# Side-chain swaps in a minibinder against DNA polymerase V

The target was DNA polymerase V from Pseudomonadaceae.

Target sequence: MDAFKTRGRRLAQLALSQARLKITGFQSPAEDHAQLPLSIDEAIGWGAPNLWLWLVNSEALAGLSIHQGDVLVVDRAGSVEPGRAVIVVADCEHRLCTVLSDQERHQLLATIGSDGHPRPLDLIGEVELWGVVDFLMRDLRP

Starting binder: SNEIVYEVPLPPEPVIKIIVEVGDKVVPVLIERGQRILFRGENFEIEFIRNEDGSLKIIVRPRN

Structure prediction before any mutation:
């Protein structure tokens, strides 16, 4: 079953008042903080040619805290690393899964549901990487 | 203990765009008054809390 009800789309450029948050320091253990250079102006159009928004409509990666209703920011040019959530094309379907590796550097596509147990994808034929999940957005409305 | 909290006064517009920069990646996040949004990267989480008066609280924390 397709893990998404809608396919990805590019981020839209919007003309809105904006605030800017620059994330730094999380690459270094010495400093963890964000700088917020606030600007209230007409937004400059923004486009990342490789970034797409995807609505999650399955619990295939619930064990990685990815749930239905989440919006993923997916990088079509991203590099696959073990533990990352990815979207692949298999059996003419886009599927949300993760990459697991063993000590011999063999890589395996799997789902990890709410029980936390990895379940390898049993796929016939070729599997193509579509994109790597960089960020997640979730509406935390009560 | 590792949280960084910002309080940001903003105009009471119905929707505000927050530009989140991470390295060379730039992600716009739209947030309405009364909305609370989690933005999660590999090593961090951000909660955007847009109060009904239009003010914005931002909580940034590391992620393991």
């Amino acid at each position: 079953m397709d893990a998404f009800k809608t396919r990805g789309r590019r981020l839209a450029q919007l003309a809105l008042s904006q605030a800017r948050l620059k994330i730094t320091g999380f690459q270094s253990p010495a400093e963890d903080h964000a700088q917020l250079p606030l600007s209230i102006d007409e937004a400059i159009g923004w486009g990342a040619p490789n970034l797409w928004l995807w609505l999650v409509n399955s619990e295939a990666l619930a064990g990685l805290s990815i749930h239905q209703g989440d919006v993923l920011v997916v990088d079509r040019a991203g590099s696959v690393e073990p533990g990352r959530a990815v979207i692949v094309v298999a059996d003419c379907e886009h599927r949300l899964c993760t990459v697991l590796s063993d000590q011999e550097r063999h890589q395996l596509l799997a789902t990890i549901g709410s029980d936390g147990h990895p379940r390898p994808l049993d796929l016939i034929g070729e599997v193509e990487l579509w994109g790597v999940v960089d960020f997640l957005m979730r509406d935390l409305r009560p | 203990s590792n949280e960084i909290v910002y309080e940001v006064p903003l105009p009471p517009e119905p929707v505000i765009k927050i530009i989140v920069e991470v390295g060379d990646k730039v992600v716009p996040v739209l947030i309405e008054r009364g909305q609370r949004i989690l933005f999660r990267g590999e090593n961090f989480e951000i909660e955007f809390i847009r109060n009904e008066d239009g003010s914005l609280k931002i909580i940034v924390r590391p992620r393991n």

All structures and effects on binding described here were computed, not measured.

## 1. E52P

The E52P mutant was predicted to bind about as well as the starting design, which remained the reference. Neither glutamate nor proline at this binder loop position made lasting contact with the target. Contacts from binder residues 28–30 to target Leu11, Met137 and Leu14 were lost at no apparent cost.

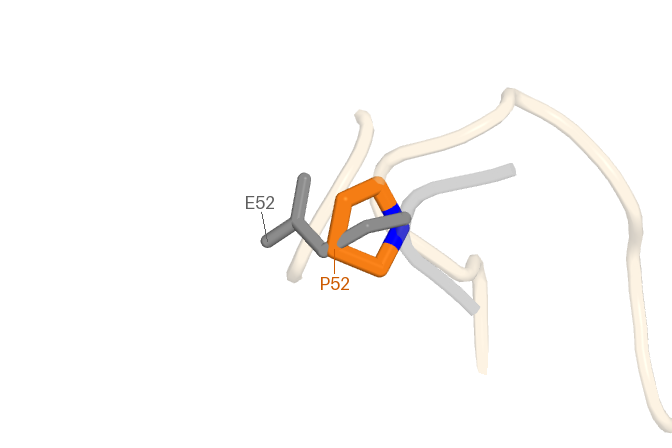
E52P, with the old side chain in gray and the new one in orange; target residues, blue in these close-ups, are too distant to appear here. Dashes in these pictures mark polar contacts in a single prediction; the text follows the consensus of the predictions, so the two can differ.

## 2. V29E

V29E was predicted to be very harmful and was dropped. In the binder's third strand, glutamate lay against target Met137 as valine had, so the likely cost was placing a charge beside a nonpolar side chain. Binder Gln35 also lost its hydrogen bond to target Asp139, although binder Glu42 gained a salt bridge to target Arg84.

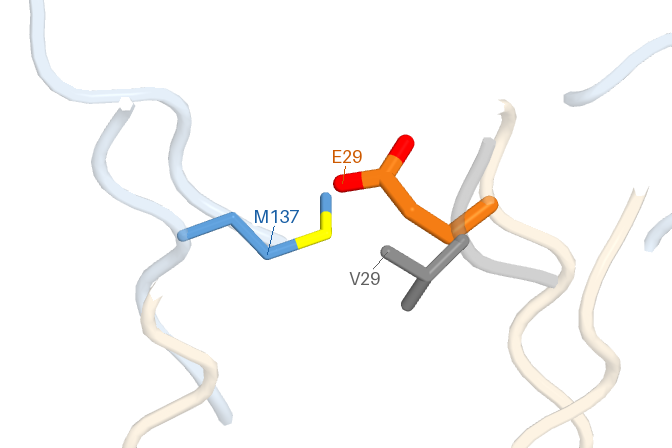
V29E beside target Met137.

## 3. K17E

With K17E, in silico performance was essentially unchanged, and the reference stood. Lysine in the binder's second strand had hydrogen-bonded to the backbone of target Leu14 and paired, backbone to backbone, with Ser17 and Ala19. Glutamate kept only the contacts with target Leu16 and Gln18, suggesting that those bonds added little in this pose.

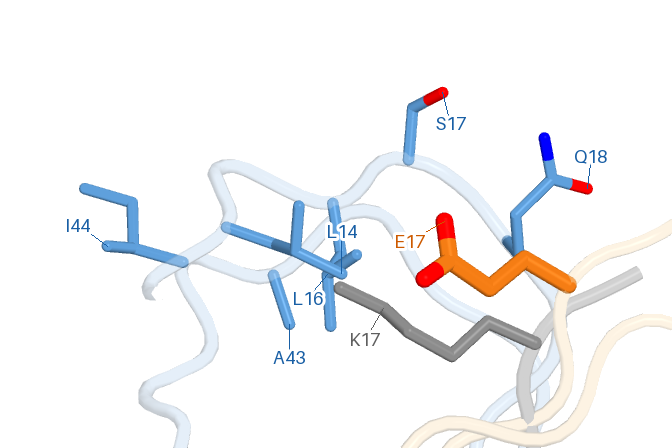
K17E with target Leu14, Leu16, Ser17, Gln18, Ala43 and Ile44.

## 4. R40Y and N43M

The R40Y and N43M mutant greatly underperformed in silico and was discarded. No reliable complex emerged. Arg40, in the binder's fourth strand, had hydrogen-bonded to the backbone of target Leu64 and Ser65, whereas the binder's loop residue Asn43 only grazed target Phe26. Losing arginine's hydrogen-bond donors was the likelier cause, though neither swap was tested alone.

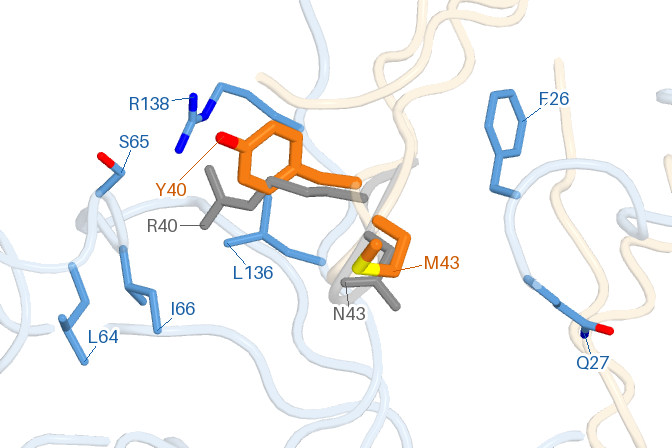
R40Y and N43M with target Phe26, Gln27, Leu64, Ser65, Ile66, Leu136 and Arg138.

## 5. P11A and F39H

Together, P11A and F39H were predicted to weaken binding severely and were not kept. The mutant could not be placed on the target with confidence. Binder Pro11 had been an uninvolved loop residue, but binder Phe39, in the fourth strand, had rested on target Phe135 and Met137. A smaller, more polar histidine may have suited that hydrophobic patch poorly.

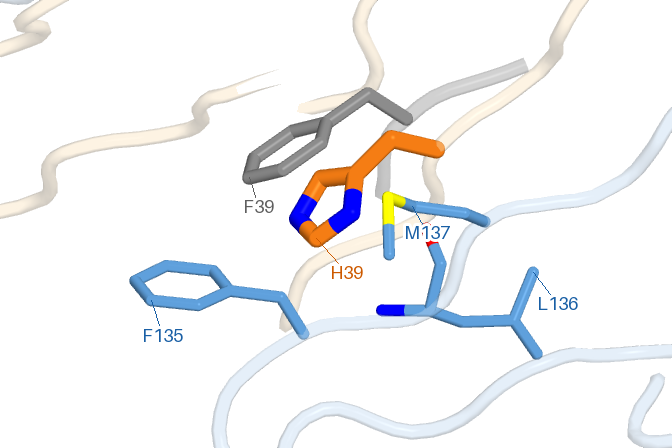
F39H laid onto the earlier pose, with target Phe135, Leu136 and Met137.

## 6. F48R

F48R was predicted to be strongly harmful, and the reference was retained. Phenylalanine in the binder's fifth strand had covered target Leu21, and with arginine there the complex lost any dependable arrangement. A charge probably disrupted this nonpolar contact, the binder's own core, or both.

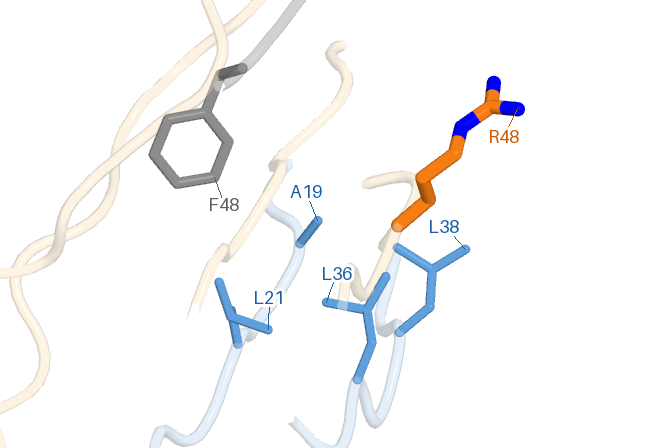
F48R laid onto the earlier pose, with target Ala19, Leu21, Leu36 and Leu38.

## 7. I4L and V20E

Combining I4L with V20E gave a mutant that underperformed badly in silico and was set aside. Its placement was uncertain. Binder Ile4, in the first strand, had touched target His33, while binder Val20, in the second, lay just within reach of target Leu21 and Ile23. Adding a charge near those hydrophobic residues seemed more disruptive than exchanging isoleucine for its isomer.

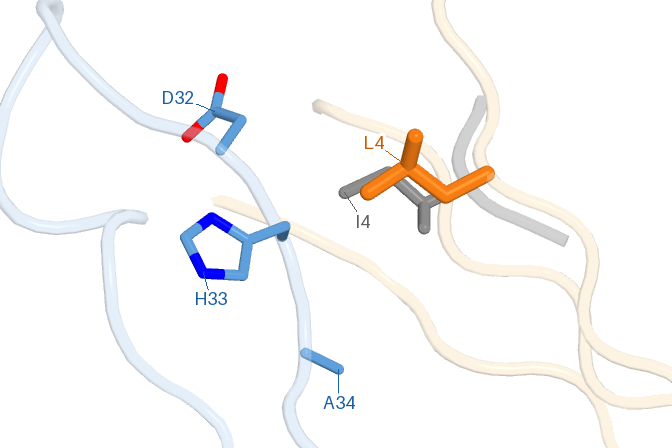
I4L laid onto the earlier pose, with target Asp32, His33 and Ala34.

## 8. E21F, L38F and F44Y

The mutant carrying E21F, L38F and F44Y was predicted to bind far more weakly and was rejected. It yielded no trustworthy complex. Binder Glu21 had formed a salt bridge with target Arg20, which phenylalanine could not replace. Binder Leu38 had nestled against target Arg138 and Leu140, and binder Phe44 against target Ile23, Phe26 and Phe135. With all these strand positions altered, no single swap could be blamed.

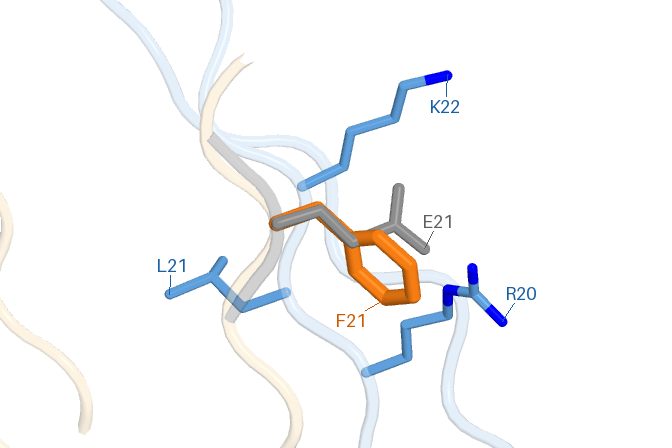
E21F laid onto the earlier pose, with target Arg20, Leu21 and Lys22.

## 9. I18F and F44Y

I18F with F44Y underperformed the reference in silico and was not carried forward. Phe18, in the binder's second strand, made fuller contact with target Ala19. Tyr44, in the fifth, stayed on target Phe26 but lost Ile23 and Phe135. The added bulk or the hydroxyl may have fitted this pose poorly.

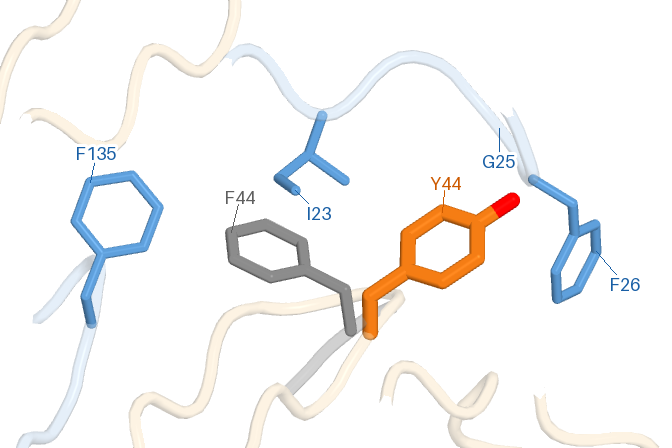
F44Y with target Ile23, Gly25, Phe26 and Phe135.

## 10. E42L

E42L was predicted to bind more tightly and became the reference. Both glutamate and leucine in this binder loop merely brushed target Arg84 and Asp134. Elsewhere, binder Lys25 gained contact with target Leu51, and binder Val29 lost target Met137. These small changes did not clearly explain the gain.

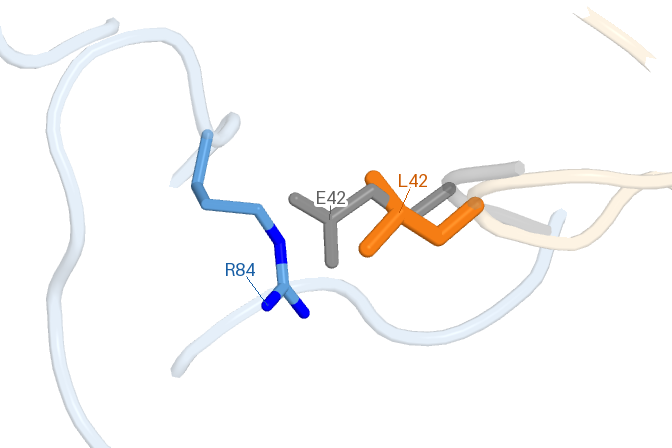
E42L near target Arg84.

## 11. V20A and R40F

The pair V20A and R40F was predicted to be highly harmful and was dropped. No convincing bound position was found. Phenylalanine could not reproduce the side-chain hydrogen bonds from binder Arg40 to target Leu64 and Ser65. Alanine at binder position 20 also removed bulk near target Leu21 and Ile23, so either swap may have contributed.

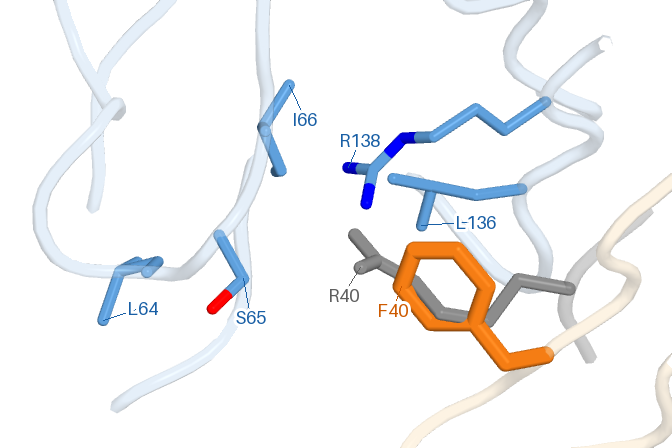
R40F with target Leu64, Ser65, Ile66, Leu136 and Arg138.

## 12. E47D

E47D was predicted to be harmless but brought no gain, so the reference kept glutamate. This residue in the binder's fifth strand only skimmed target Leu140 before and after, consistent with a peripheral site that tolerated a shorter acid.

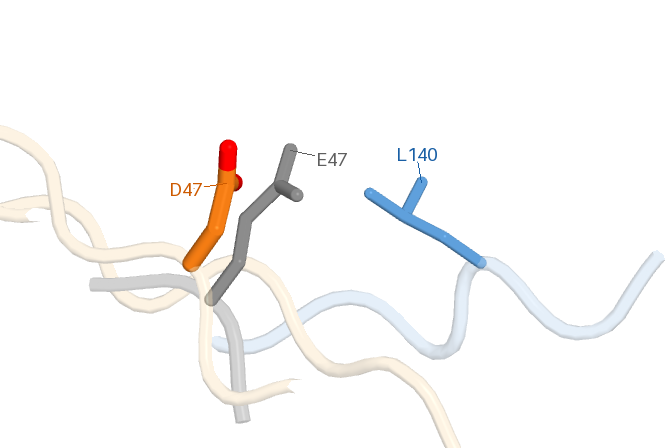
E47D near target Leu140.

## 13. I4E, V26L and R33L

The I4E, V26L and R33L mutant outperformed the reference in silico and replaced it. The binder shifted on the target. Its third-strand residue 26 moved from target Trp46 to Gly47, and binder Ile37 gained contact with target Asp139. Binder positions 4 and 33 had no persistent target contact before or after. The gain may have come from the altered pose and could not be assigned to one swap.

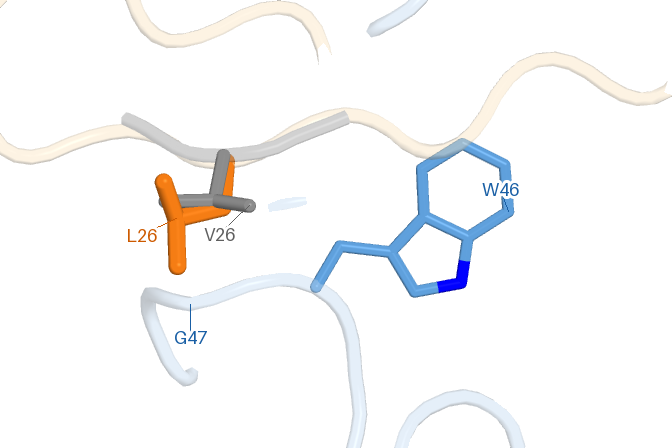
V26L with target Trp46 and Gly47, the old binder laid onto the new pose.

## 14. E13G and K25Y

E13G plus K25Y was predicted to bind more weakly and was not adopted. Binder loop position 13 stayed clear of the target as the pose moved. Lys25, in the binder's third strand, had formed salt bridges with target Asp75 and Asp134. Tyrosine kept the contacts with target Leu51 and Phe135 and hydrogen-bonded to Asp75, but a neutral ring was probably a poorer partner for these acids.

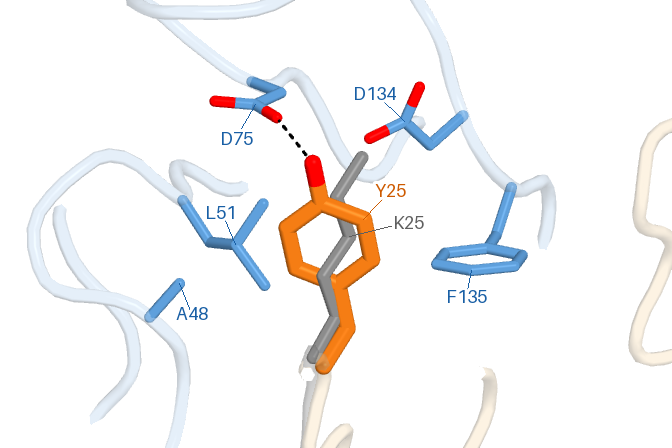
K25Y with target Ala48, Leu51, Asp75, Asp134 and Phe135, the old binder laid onto the new pose.

## 15. L26V and F44Y

L26V and F44Y were jointly predicted to be helpful, and this mutant became the reference. The pose shifted again. The restored binder Val26 left target Gly47 and made only glancing contacts, while binder residue 44 moved from target Phe135 to Gln18. Binder Glu4 gained a hydrogen bond to target Ser17, and binder Tyr6 and Leu10 settled against target Leu16 and Leu11. Because F44Y had also appeared in underperforming mutants, any benefit probably depended on the other residues and this new arrangement.

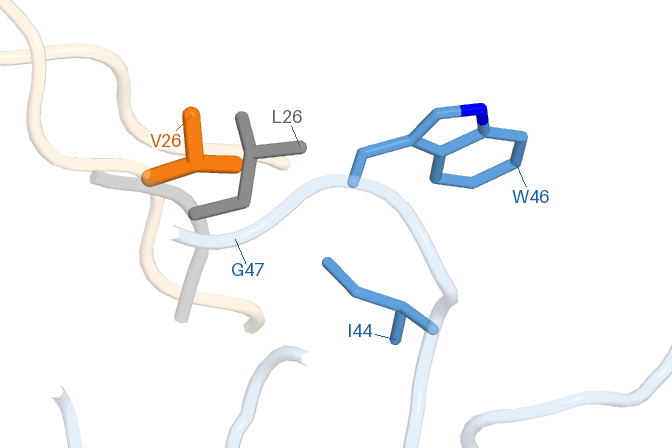
L26V with target Ile44, Trp46 and Gly47.

## 16. P28L and Y44H

A large loss of predicted binding followed P28L and Y44H, and neither was kept. Pro28, in the binder's third strand, had fitted against target Phe4, Ile40 and Ile44, but leucine only grazed target Ala43. Binder His44 did not hold target Gln18. The binder moved and lost the contacts of its Glu4, Tyr6 and Leu10, suggesting that one or both original rings supported the pose.

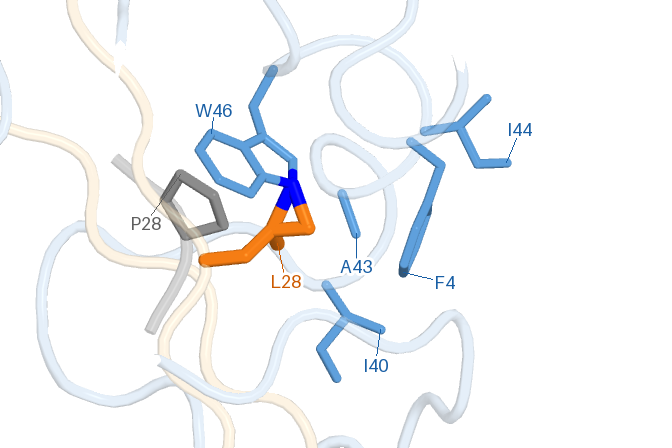
P28L with target Phe4, Ile40, Ala43, Ile44 and Trp46.

## 17. E21V and F39W

The E21V and F39W mutant underperformed by a wide margin in silico, leaving the reference unchanged. Binder Glu21 had paired with the backbone of target Arg20 and formed a salt bridge with Lys22. Valine lost the bridge and paired with target Ile23 instead. Binder Trp39 still lay on target Phe135 and Met137. The lost charge or the larger ring may have driven the rearrangement, which also detached binder Glu4, Tyr6 and Leu10.

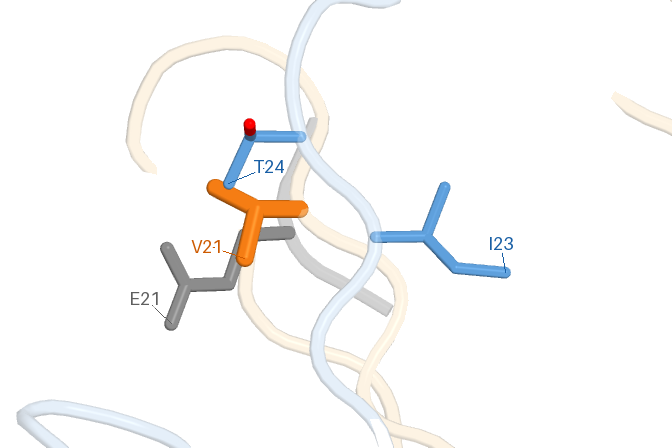
E21V with target Ile23 and Thr24, the old binder laid onto the new pose.

## 18. Y6E, E13D and I16R

Y6E, E13D and I16R together were predicted to be very harmful and were discarded. Binder Tyr6, Glu13 and Ile16 had touched target Leu16, Gly25 and Ile23, respectively. In the shifted pose, none of their replacements stayed in contact. Charges at binder strand positions 6 and 16 were probably ill suited to those aliphatic partners.

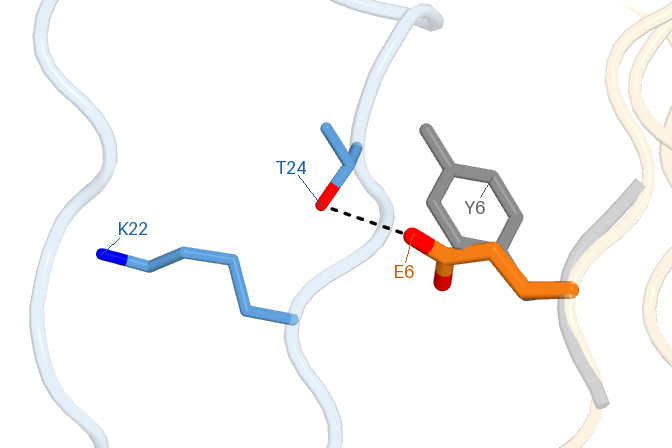
Y6E with target Lys22 and Thr24, the old binder laid onto the new pose.

## 19. I19Y, I37H and R40W

With I19Y, I37H and R40W, the binder was predicted to bind much more weakly, and the reference stood. The complex could not be modelled reliably. Binder Ile19 had paired with the backbone of target Lys22, and binder Ile37 had touched target Asp139. Tryptophan was another aromatic replacement for binder Arg40, and presumably lost its bonds to target Leu64 and Ser65, though the other swaps may have shared the blame.

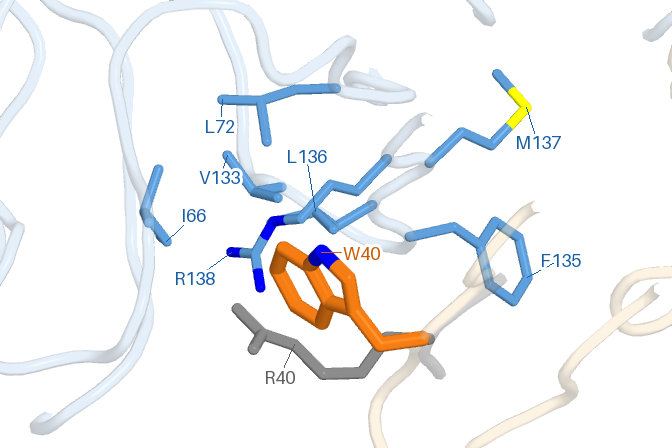
R40W laid onto the earlier pose, with target Ile66, Leu72, Val133, Phe135, Leu136, Met137 and Arg138.

## Final design

The best design was mutant 15, which carried I4E, R33L, E42L and F44Y. It was predicted to bind far more tightly than the start, with a confidently modelled interface.

Final binder: SNEEVYEVPLPPEPVIKIIVEVGDKVVPVLIELGQRILFRGLNYEIEFIRNEDGSLKIIVRPRN

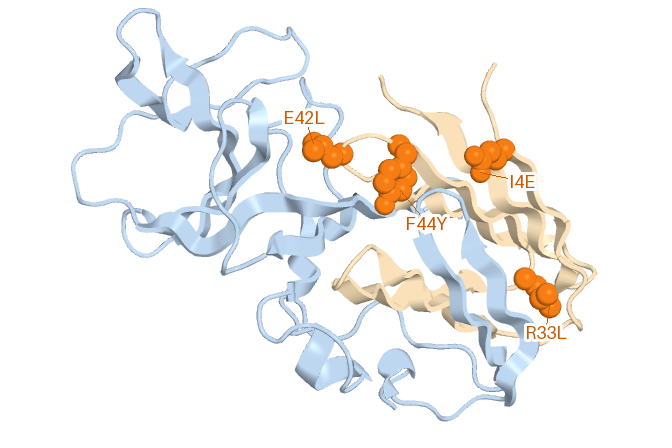
The final complex, with the target in pale blue, the binder in pale orange and side chains that differ from the start as orange spheres.

## What the predictions favored

The favored binder paired backbones with two target segments: its second strand with target Arg20–Phe26, and its fourth with target Leu136–Leu140. The latter pairing was present in both the starting and final designs, whereas the former changed register.

Nonpolar side chains covered the target's hydrophobic surface. Binder Val22, Val27 and Phe39 met the patch around target Phe135 and Met137. Binder Phe48, Ile18 and Val20 met target Leu21, and binder Ile16 met target Ile23. Binder Tyr6 lay on target Leu16, and binder Pro28 on target Phe4, Ile40 and Ile44.

Charged residues were favored where they had specific partners: binder Lys25 with target Asp75 and Asp134, binder Glu21 with target Lys22, and binder Arg40 with the backbone of target Leu64 and Ser65, despite the nearby positive charge of target Arg138.

The predictions argued most directly against glutamate at binder position 29 and arginine at 48. Evidence from combined swaps also discouraged charges at 6, 16 and 20, aromatic rings at 40, and replacement of binder Glu21, Lys25, Pro28 or Phe39. Leucine was preferred to glutamate at binder position 42, while the swaps at 17, 47 and 52 made little difference in the poses where they were tried.